# Editing a helical minibinder against an ArsR family regulator

The target was a bacterial transcriptional regulator of the ArsR family, possibly just one domain of the full protein.

Target sequence: MQAAVTFAKALADLTRLRVIAALRQRELCVCELCDALEATQSTLSTHLTLLRDAGITRTRKQGKWIYYRLSNEAAPLIETFLCHFADARRDKRMRRDTDRVRQRLKLRENGCCNVGFKQHRMGKRLKLRENGCCNGRF

The site in question was mostly helical and combined two stretches of the target, one from Met1 to Leu17 and the other from Leu77 to Phe85.

Starting binder sequence: NNNGKLSKAELKALLKEIEKAEDELLKETEEDYLKEIEEDDDEDIDIQYKYAVKAVKFVFSLAYKAVEKLLKQQ

This 74-residue minibinder began without a reliable placement on the target. All structures and binding effects described here were computed, and none was measured. Each round applied a pair of edits to the running best, and all edits refer to binder residues.

## Round 1: p.Ala52Ile and p.Phe58Tyr

The variant with p.Ala52Ile and p.Phe58Tyr was predicted to show weaker binding than the running best. Both edits lay in helix 2, where one added branched bulk and the other a ring hydroxyl. Neither design could be placed reliably, so no contacts explained the decline. The starting sequence stayed.

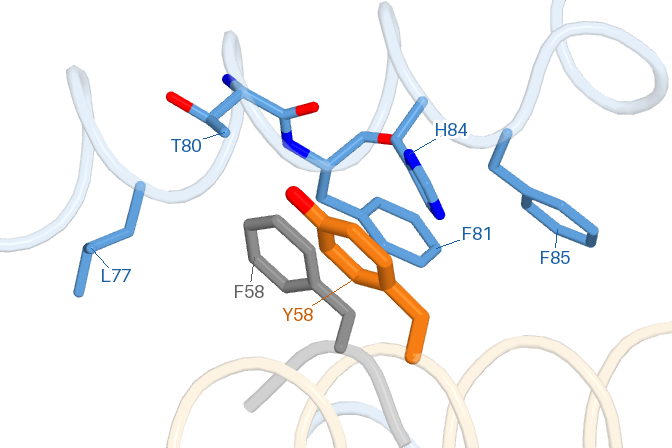
The p.Phe58Tyr edit near target Thr80, Phe81, His84 and Phe85, with the old side chain gray, the new one orange and target residues blue. Only one of the repeated predictions is pictured each time, with dashes for its possible hydrogen bonds; the text counts only contacts that most of the models share.

## Round 2: p.Tyr51Trp and p.Leu62Phe

In the model, p.Tyr51Trp and p.Leu62Phe appeared to leave the binder about as good at binding as before. These edits enlarged one aromatic side chain on helix 2 and introduced another, but the binder's position remained uncertain. Neither was kept.

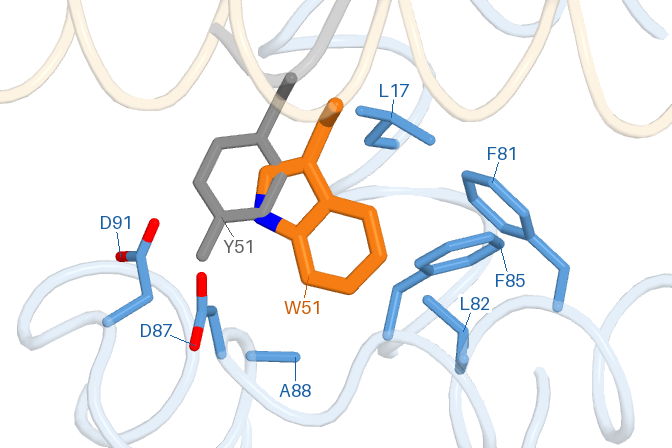
The p.Tyr51Trp edit with target Leu17, Phe81, Phe85 and Asp91.

## Round 3: p.Ile18Leu and p.Val59Ser

Next to the running best, the variant with p.Ile18Leu and p.Val59Ser was expected to bind about equally well. The first edit moved a side-chain branch in helix 1, and the second made a helix 2 position small and polar. There was still no dependable interface to interpret, and both were dropped.

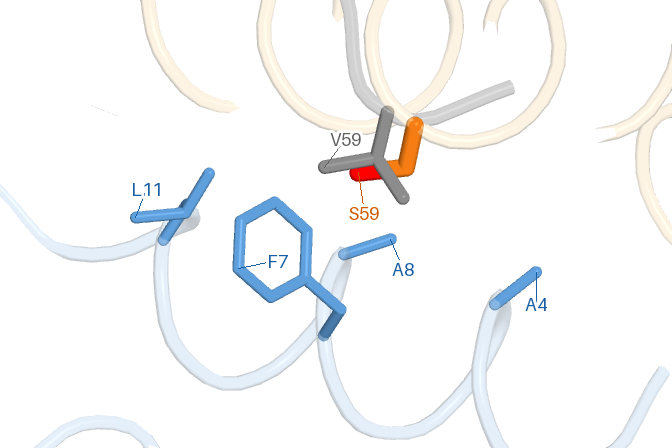
The p.Val59Ser edit with target Ala4, Phe7, Ala8 and Leu11.

## Round 4: p.Ile47Ala and p.Lys54Arg

With p.Ile47Ala and p.Lys54Arg, the binder was predicted to show far stronger binding than the running best. A well-defined complex appeared for the first time. On helix 2, Arg54 lay against target Phe81 and Phe85 and formed a salt bridge with target Asp87, while Ala47 only grazed target Leu14 and Arg93.

Arginine's flat, charged end can suit both aromatic and acidic neighbors, and trimming isoleucine may have removed an obstruction. Either effect could have mattered. Both edits were carried forward.

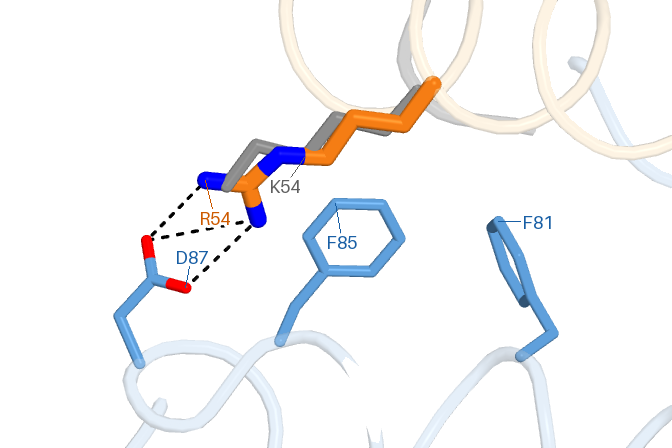
The p.Lys54Arg edit with target Phe81, Phe85 and Asp87.

## Round 5: p.Leu14Tyr and p.Gln48Arg

As modelled, p.Leu14Tyr and p.Gln48Arg left the binder much worse at binding. Binder Gln48, in helix 2, had hydrogen-bonded to the backbone of target Ala12 and Leu14 and rested against target Asp13 and Leu14. The binder's own Leu14, in helix 1, had just brushed target Met1.

The variant had no clear placement and was discarded. Arginine may have been too long to reproduce glutamine's backbone bonds, although the bulkier tyrosine could also have contributed.

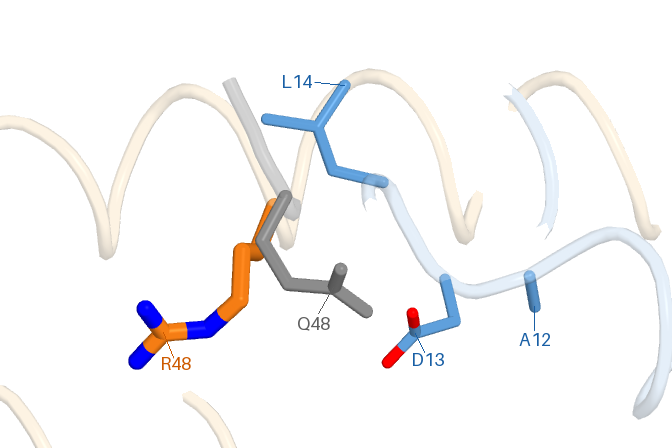
The p.Gln48Arg edit with target Ala12, Asp13 and Leu14.

## Round 6: p.Tyr51Lys and p.Ala55Phe

Compared with the running best, the variant with p.Tyr51Lys and p.Ala55Phe was computed to bind far worse. On helix 2, Tyr51 had contacted target Leu14, Leu17 and Ala88 and hydrogen-bonded to Asp91. Binder Ala55 had nestled against target Leu11, Ala12 and Phe81.

No reliable complex remained, and the pair was rejected. Plausibly, lysine brought charge into a largely nonpolar patch, or phenylalanine crowded a space suited to a methyl group.

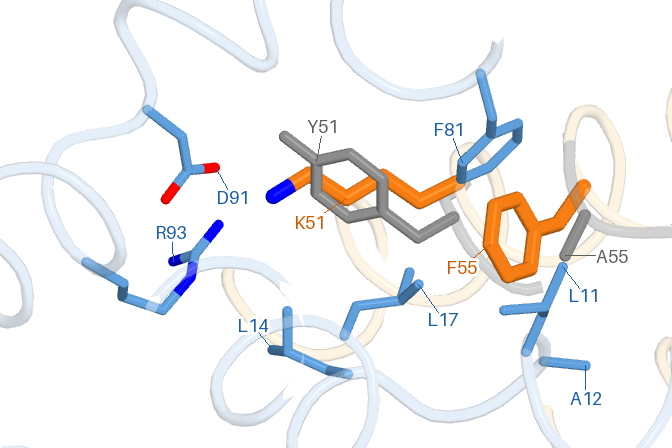
The p.Ala55Phe and p.Tyr51Lys edits, overlaid on the earlier design's pose, with target Leu11, Ala12, Leu14, Leu17 and Phe81.

## Round 7: p.Glu28Gly and p.Val59Ile

The p.Glu28Gly and p.Val59Ile variant was expected to show much weaker binding than the running best. Binder Val59, in helix 2, had fitted against target Ala4, Phe7 and Ala8, whereas binder Glu28 had scarcely reached target Lys9.

The placement became uncertain, and neither edit was kept. Flexible glycine could have destabilized helix 1, or isoleucine's extra carbon could have disturbed a close fit.

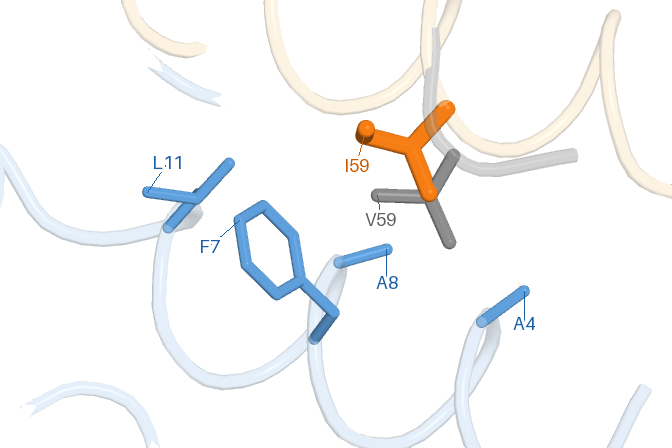
The p.Val59Ile edit with target Ala4, Phe7, Ala8 and Leu11.

## Round 8: p.Ala47Gln and p.Arg54Thr

In the model, p.Ala47Gln and p.Arg54Thr appeared to make binding far worse. The complex lost its definition, so the running best stood. Threonine probably lacked the reach for Arg54's contacts with target Phe81, Phe85 and Asp87, while glutamine restored bulk near target Leu14 and Arg93. As in round 4, the two positions changed together and could not be judged separately.

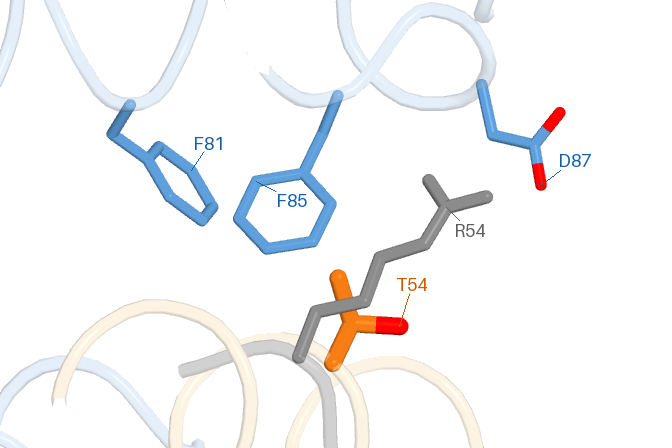
The p.Arg54Thr edit with target Phe81, Phe85 and Asp87.

## Round 9: p.Tyr51Asn and p.Arg54His

Next to the running best, the variant with p.Tyr51Asn and p.Arg54His was predicted to bind much worse. It could not be positioned with confidence and was set aside. Asparagine offered little to replace the ring against target Leu14 and Leu17, and the shorter, mostly neutral histidine may have covered target Phe81 and Phe85 less well than arginine.

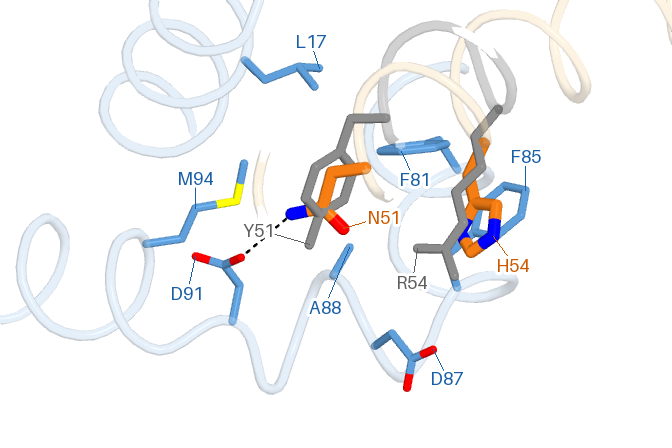
The p.Tyr51Asn and p.Arg54His edits with target Leu17, Phe81, Phe85, Asp87 and Asp91.

## Round 10: p.Phe60Met and p.Gln73Ala

The variant with p.Phe60Met and p.Gln73Ala was computed to show far weaker binding than the running best. In helix 2, Phe60 had only skimmed target Val5 and Ala8, and Gln73 had made no consistent contact. Such sparse contacts did not explain why the variant lost its defined placement. It was not kept.

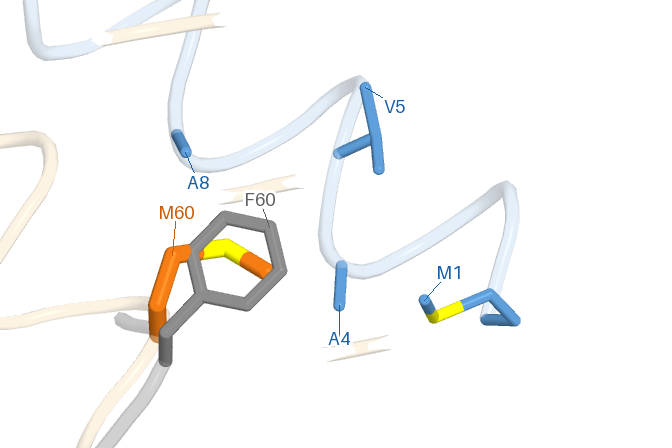
The p.Phe60Met edit with target Met1, Ala4, Val5 and Ala8.

## Round 11: p.Asn2Pro and p.Ile18Met

As modelled, p.Asn2Pro and p.Ile18Met left the binder better at binding. Position 2, in a loop, had no lasting target contact before or after. In helix 1, Met18 leaned on target Met1 just as isoleucine had.

The contacts changed elsewhere. Binder Tyr51 left target Ala88 and Asp91, settled against Ala12 and Asp13, and hydrogen-bonded to the target's Leu11 backbone. Binder Lys50 lost a salt bridge with target Asp87. Flexible methionine or rigid proline may have encouraged a different seating. This variant became the running best.

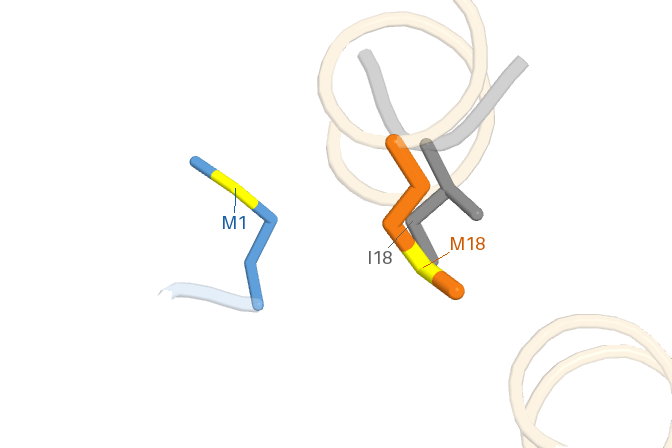
The p.Ile18Met edit with target Met1.

## Round 12: p.Tyr51Asn and p.Phe58Met

Against the running best, the p.Tyr51Asn and p.Phe58Met variant was expected to bind far worse. Binder Tyr51 had spanned both stretches of the site, from target Leu11 through Leu14 and Leu17 across to Phe81 and Phe85. Binder Phe58 had met target Thr80, Phe81, His84 and Phe85.

Removing both rings presumably cost much of that packing, and no dependable complex emerged. Both edits were dropped.

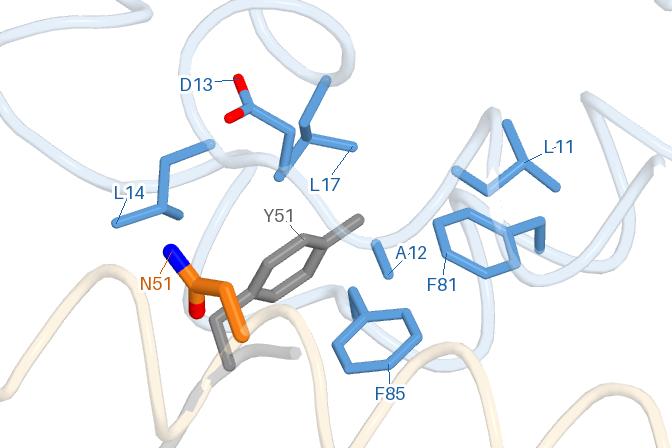
The p.Tyr51Asn edit, overlaid on the earlier design's pose, with target Leu11, Leu14, Leu17, Phe81 and Phe85.

## Round 13: p.Glu10Gln and p.Phe60Met

With p.Glu10Gln and p.Phe60Met, the binder was predicted to show much weaker binding than the running best. Binder Phe60 had by now rested on target Ala4, Val5 and Ala8, but Met60 held no stable contact. Position 10, in helix 1, had none in either design.

Binder Tyr51 also returned to target Ala88 and Asp91, giving up its round 11 gains, while binder Ala55 picked up target Leu11. The decline may have reflected this reseating, and the pair was rejected.

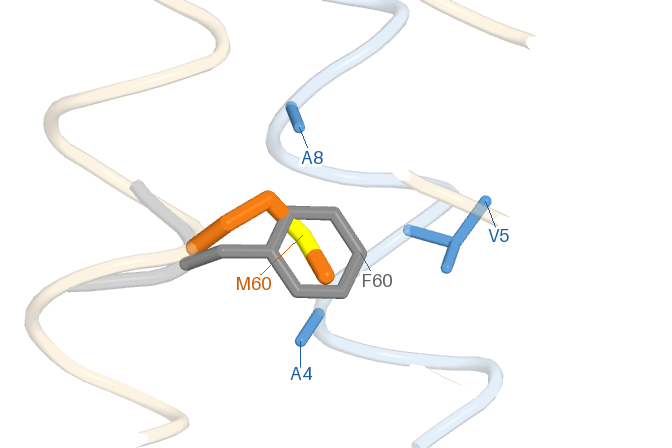
The p.Phe60Met edit with target Ala4, Val5 and Ala8.

## Round 14: p.Tyr51Phe and p.Leu70Val

In the model, p.Tyr51Phe and p.Leu70Val appeared to improve binding. Binder Phe51 lost the hydrogen bond to target Leu11 but retained the packing against target Ala12, Asp13, Leu14, Leu17, Phe81 and Phe85. Position 70, in helix 2, made no persistent contact either way. The salt bridge between binder Arg54 and target Asp87 also disappeared.

Neither polar interaction therefore seemed essential. Phenylalanine may have avoided the cost of burying a hydroxyl, though an indirect effect of valine remained possible. Both edits were carried forward.

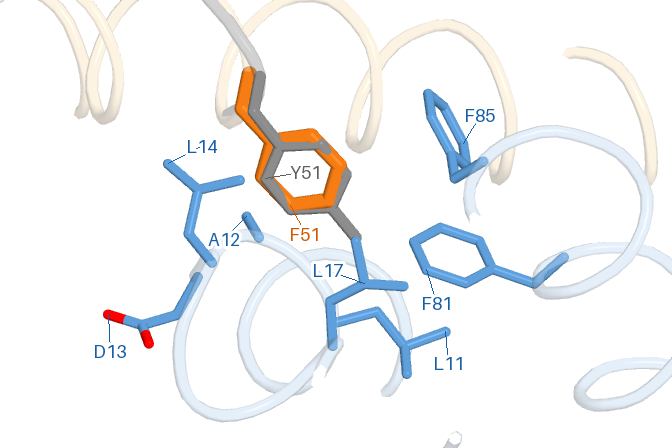
The p.Tyr51Phe edit with target Leu11, Ala12, Leu14, Leu17, Phe81 and Phe85.

## Round 15: p.Glu43Asp and p.Phe60Met

Next to the running best, the variant with p.Glu43Asp and p.Phe60Met was computed to bind far worse. Binder Glu43 had not steadily engaged the target, while Phe60 had covered target Ala4, Val5 and Ala8. The variant lacked a reliable placement and was discarded. Aspartate, a poorer helix former, might have weakened helix 2, or losing the ring might have mattered in this combination.

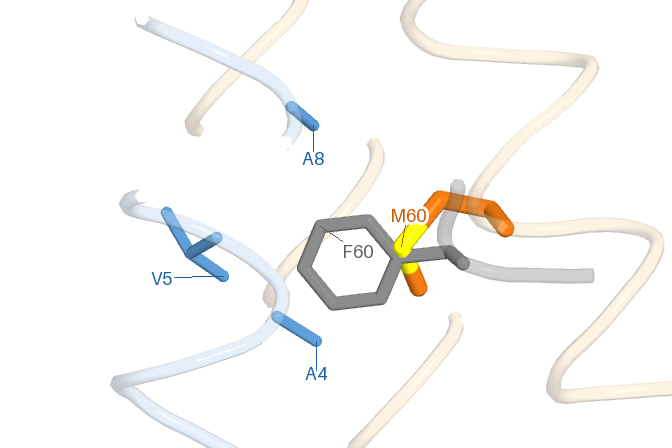
The p.Phe60Met edit beside target Ala4, Val5 and Ala8.

## Round 16: p.Val56Ile and p.Phe60Met

The p.Val56Ile and p.Phe60Met variant was predicted to show binding roughly on par with the running best. In helix 2, Val56 had lightly touched target Ala8 and Ala12, whereas Ile56 packed against Ala12. Binder Met60 preserved phenylalanine's contacts with target Ala4, Val5 and Ala8.

The larger isoleucine may have compensated for the missing ring, or the partner edits may have driven the earlier losses with methionine. The running best was unchanged.

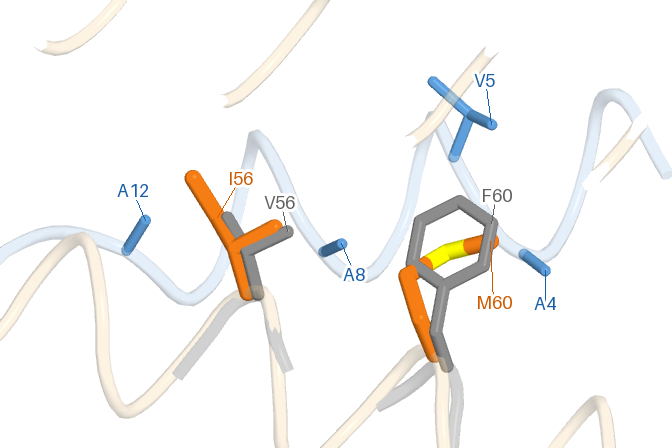
The p.Phe60Met and p.Val56Ile edits with target Ala4, Val5, Ala8 and Ala12.

## The overall best design

The round 14 variant was the overall best, with a confidently modelled interface and far better predicted binding than the start. It carried p.Asn2Pro, p.Ile18Met, p.Ile47Ala, p.Tyr51Phe, p.Lys54Arg and p.Leu70Val.

Final binder sequence: NPNGKLSKAELKALLKEMEKAEDELLKETEEDYLKEIEEDDDEDIDAQYKFAVRAVKFVFSLAYKAVEKVLKQQ

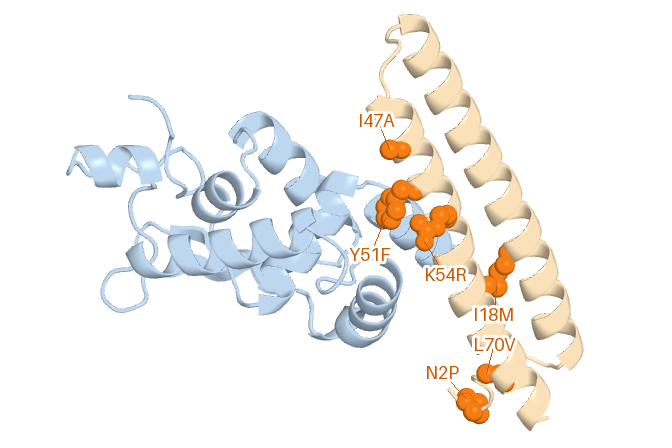
The whole final complex, with the target pale blue, the binder pale orange and side chains that differ from the start as orange spheres.

## What this target wanted from a binder

The predictions favored a largely nonpolar face on helix 2 that bridged both stretches of the site. Aromatic rings formed its center, with binder Phe51 reaching from target Ala12 and Leu17 to Phe81 and Phe85, and binder Phe58 covering target Thr80, Phe81, His84 and Phe85. Compact binder residues Ala52, Ala55 and Val59 fitted around target Ala8, Ala12 and Phe81. At binder position 60, phenylalanine was the safer choice, since methionine kept pace only alongside Ile56.

Among polar residues, the predictions favored binder Gln48 for bonding to the target backbone, and long Arg54 against target Phe85, paired with small Ala47 on the binder. Further nonpolar contacts came from binder Met18 and Ala21 on target Met1, Leu25 on target Lys9, and Leu62 on target Thr80.

Because edits always came in pairs, the warnings for individual positions remained inferences. The predictions disfavored variants with lysine or asparagine at 51, arginine at 48, shorter residues at 54, added bulk at 47, 52, 55 or 59, tyrosine or methionine at 58, or poor helix formers at 28 and 43.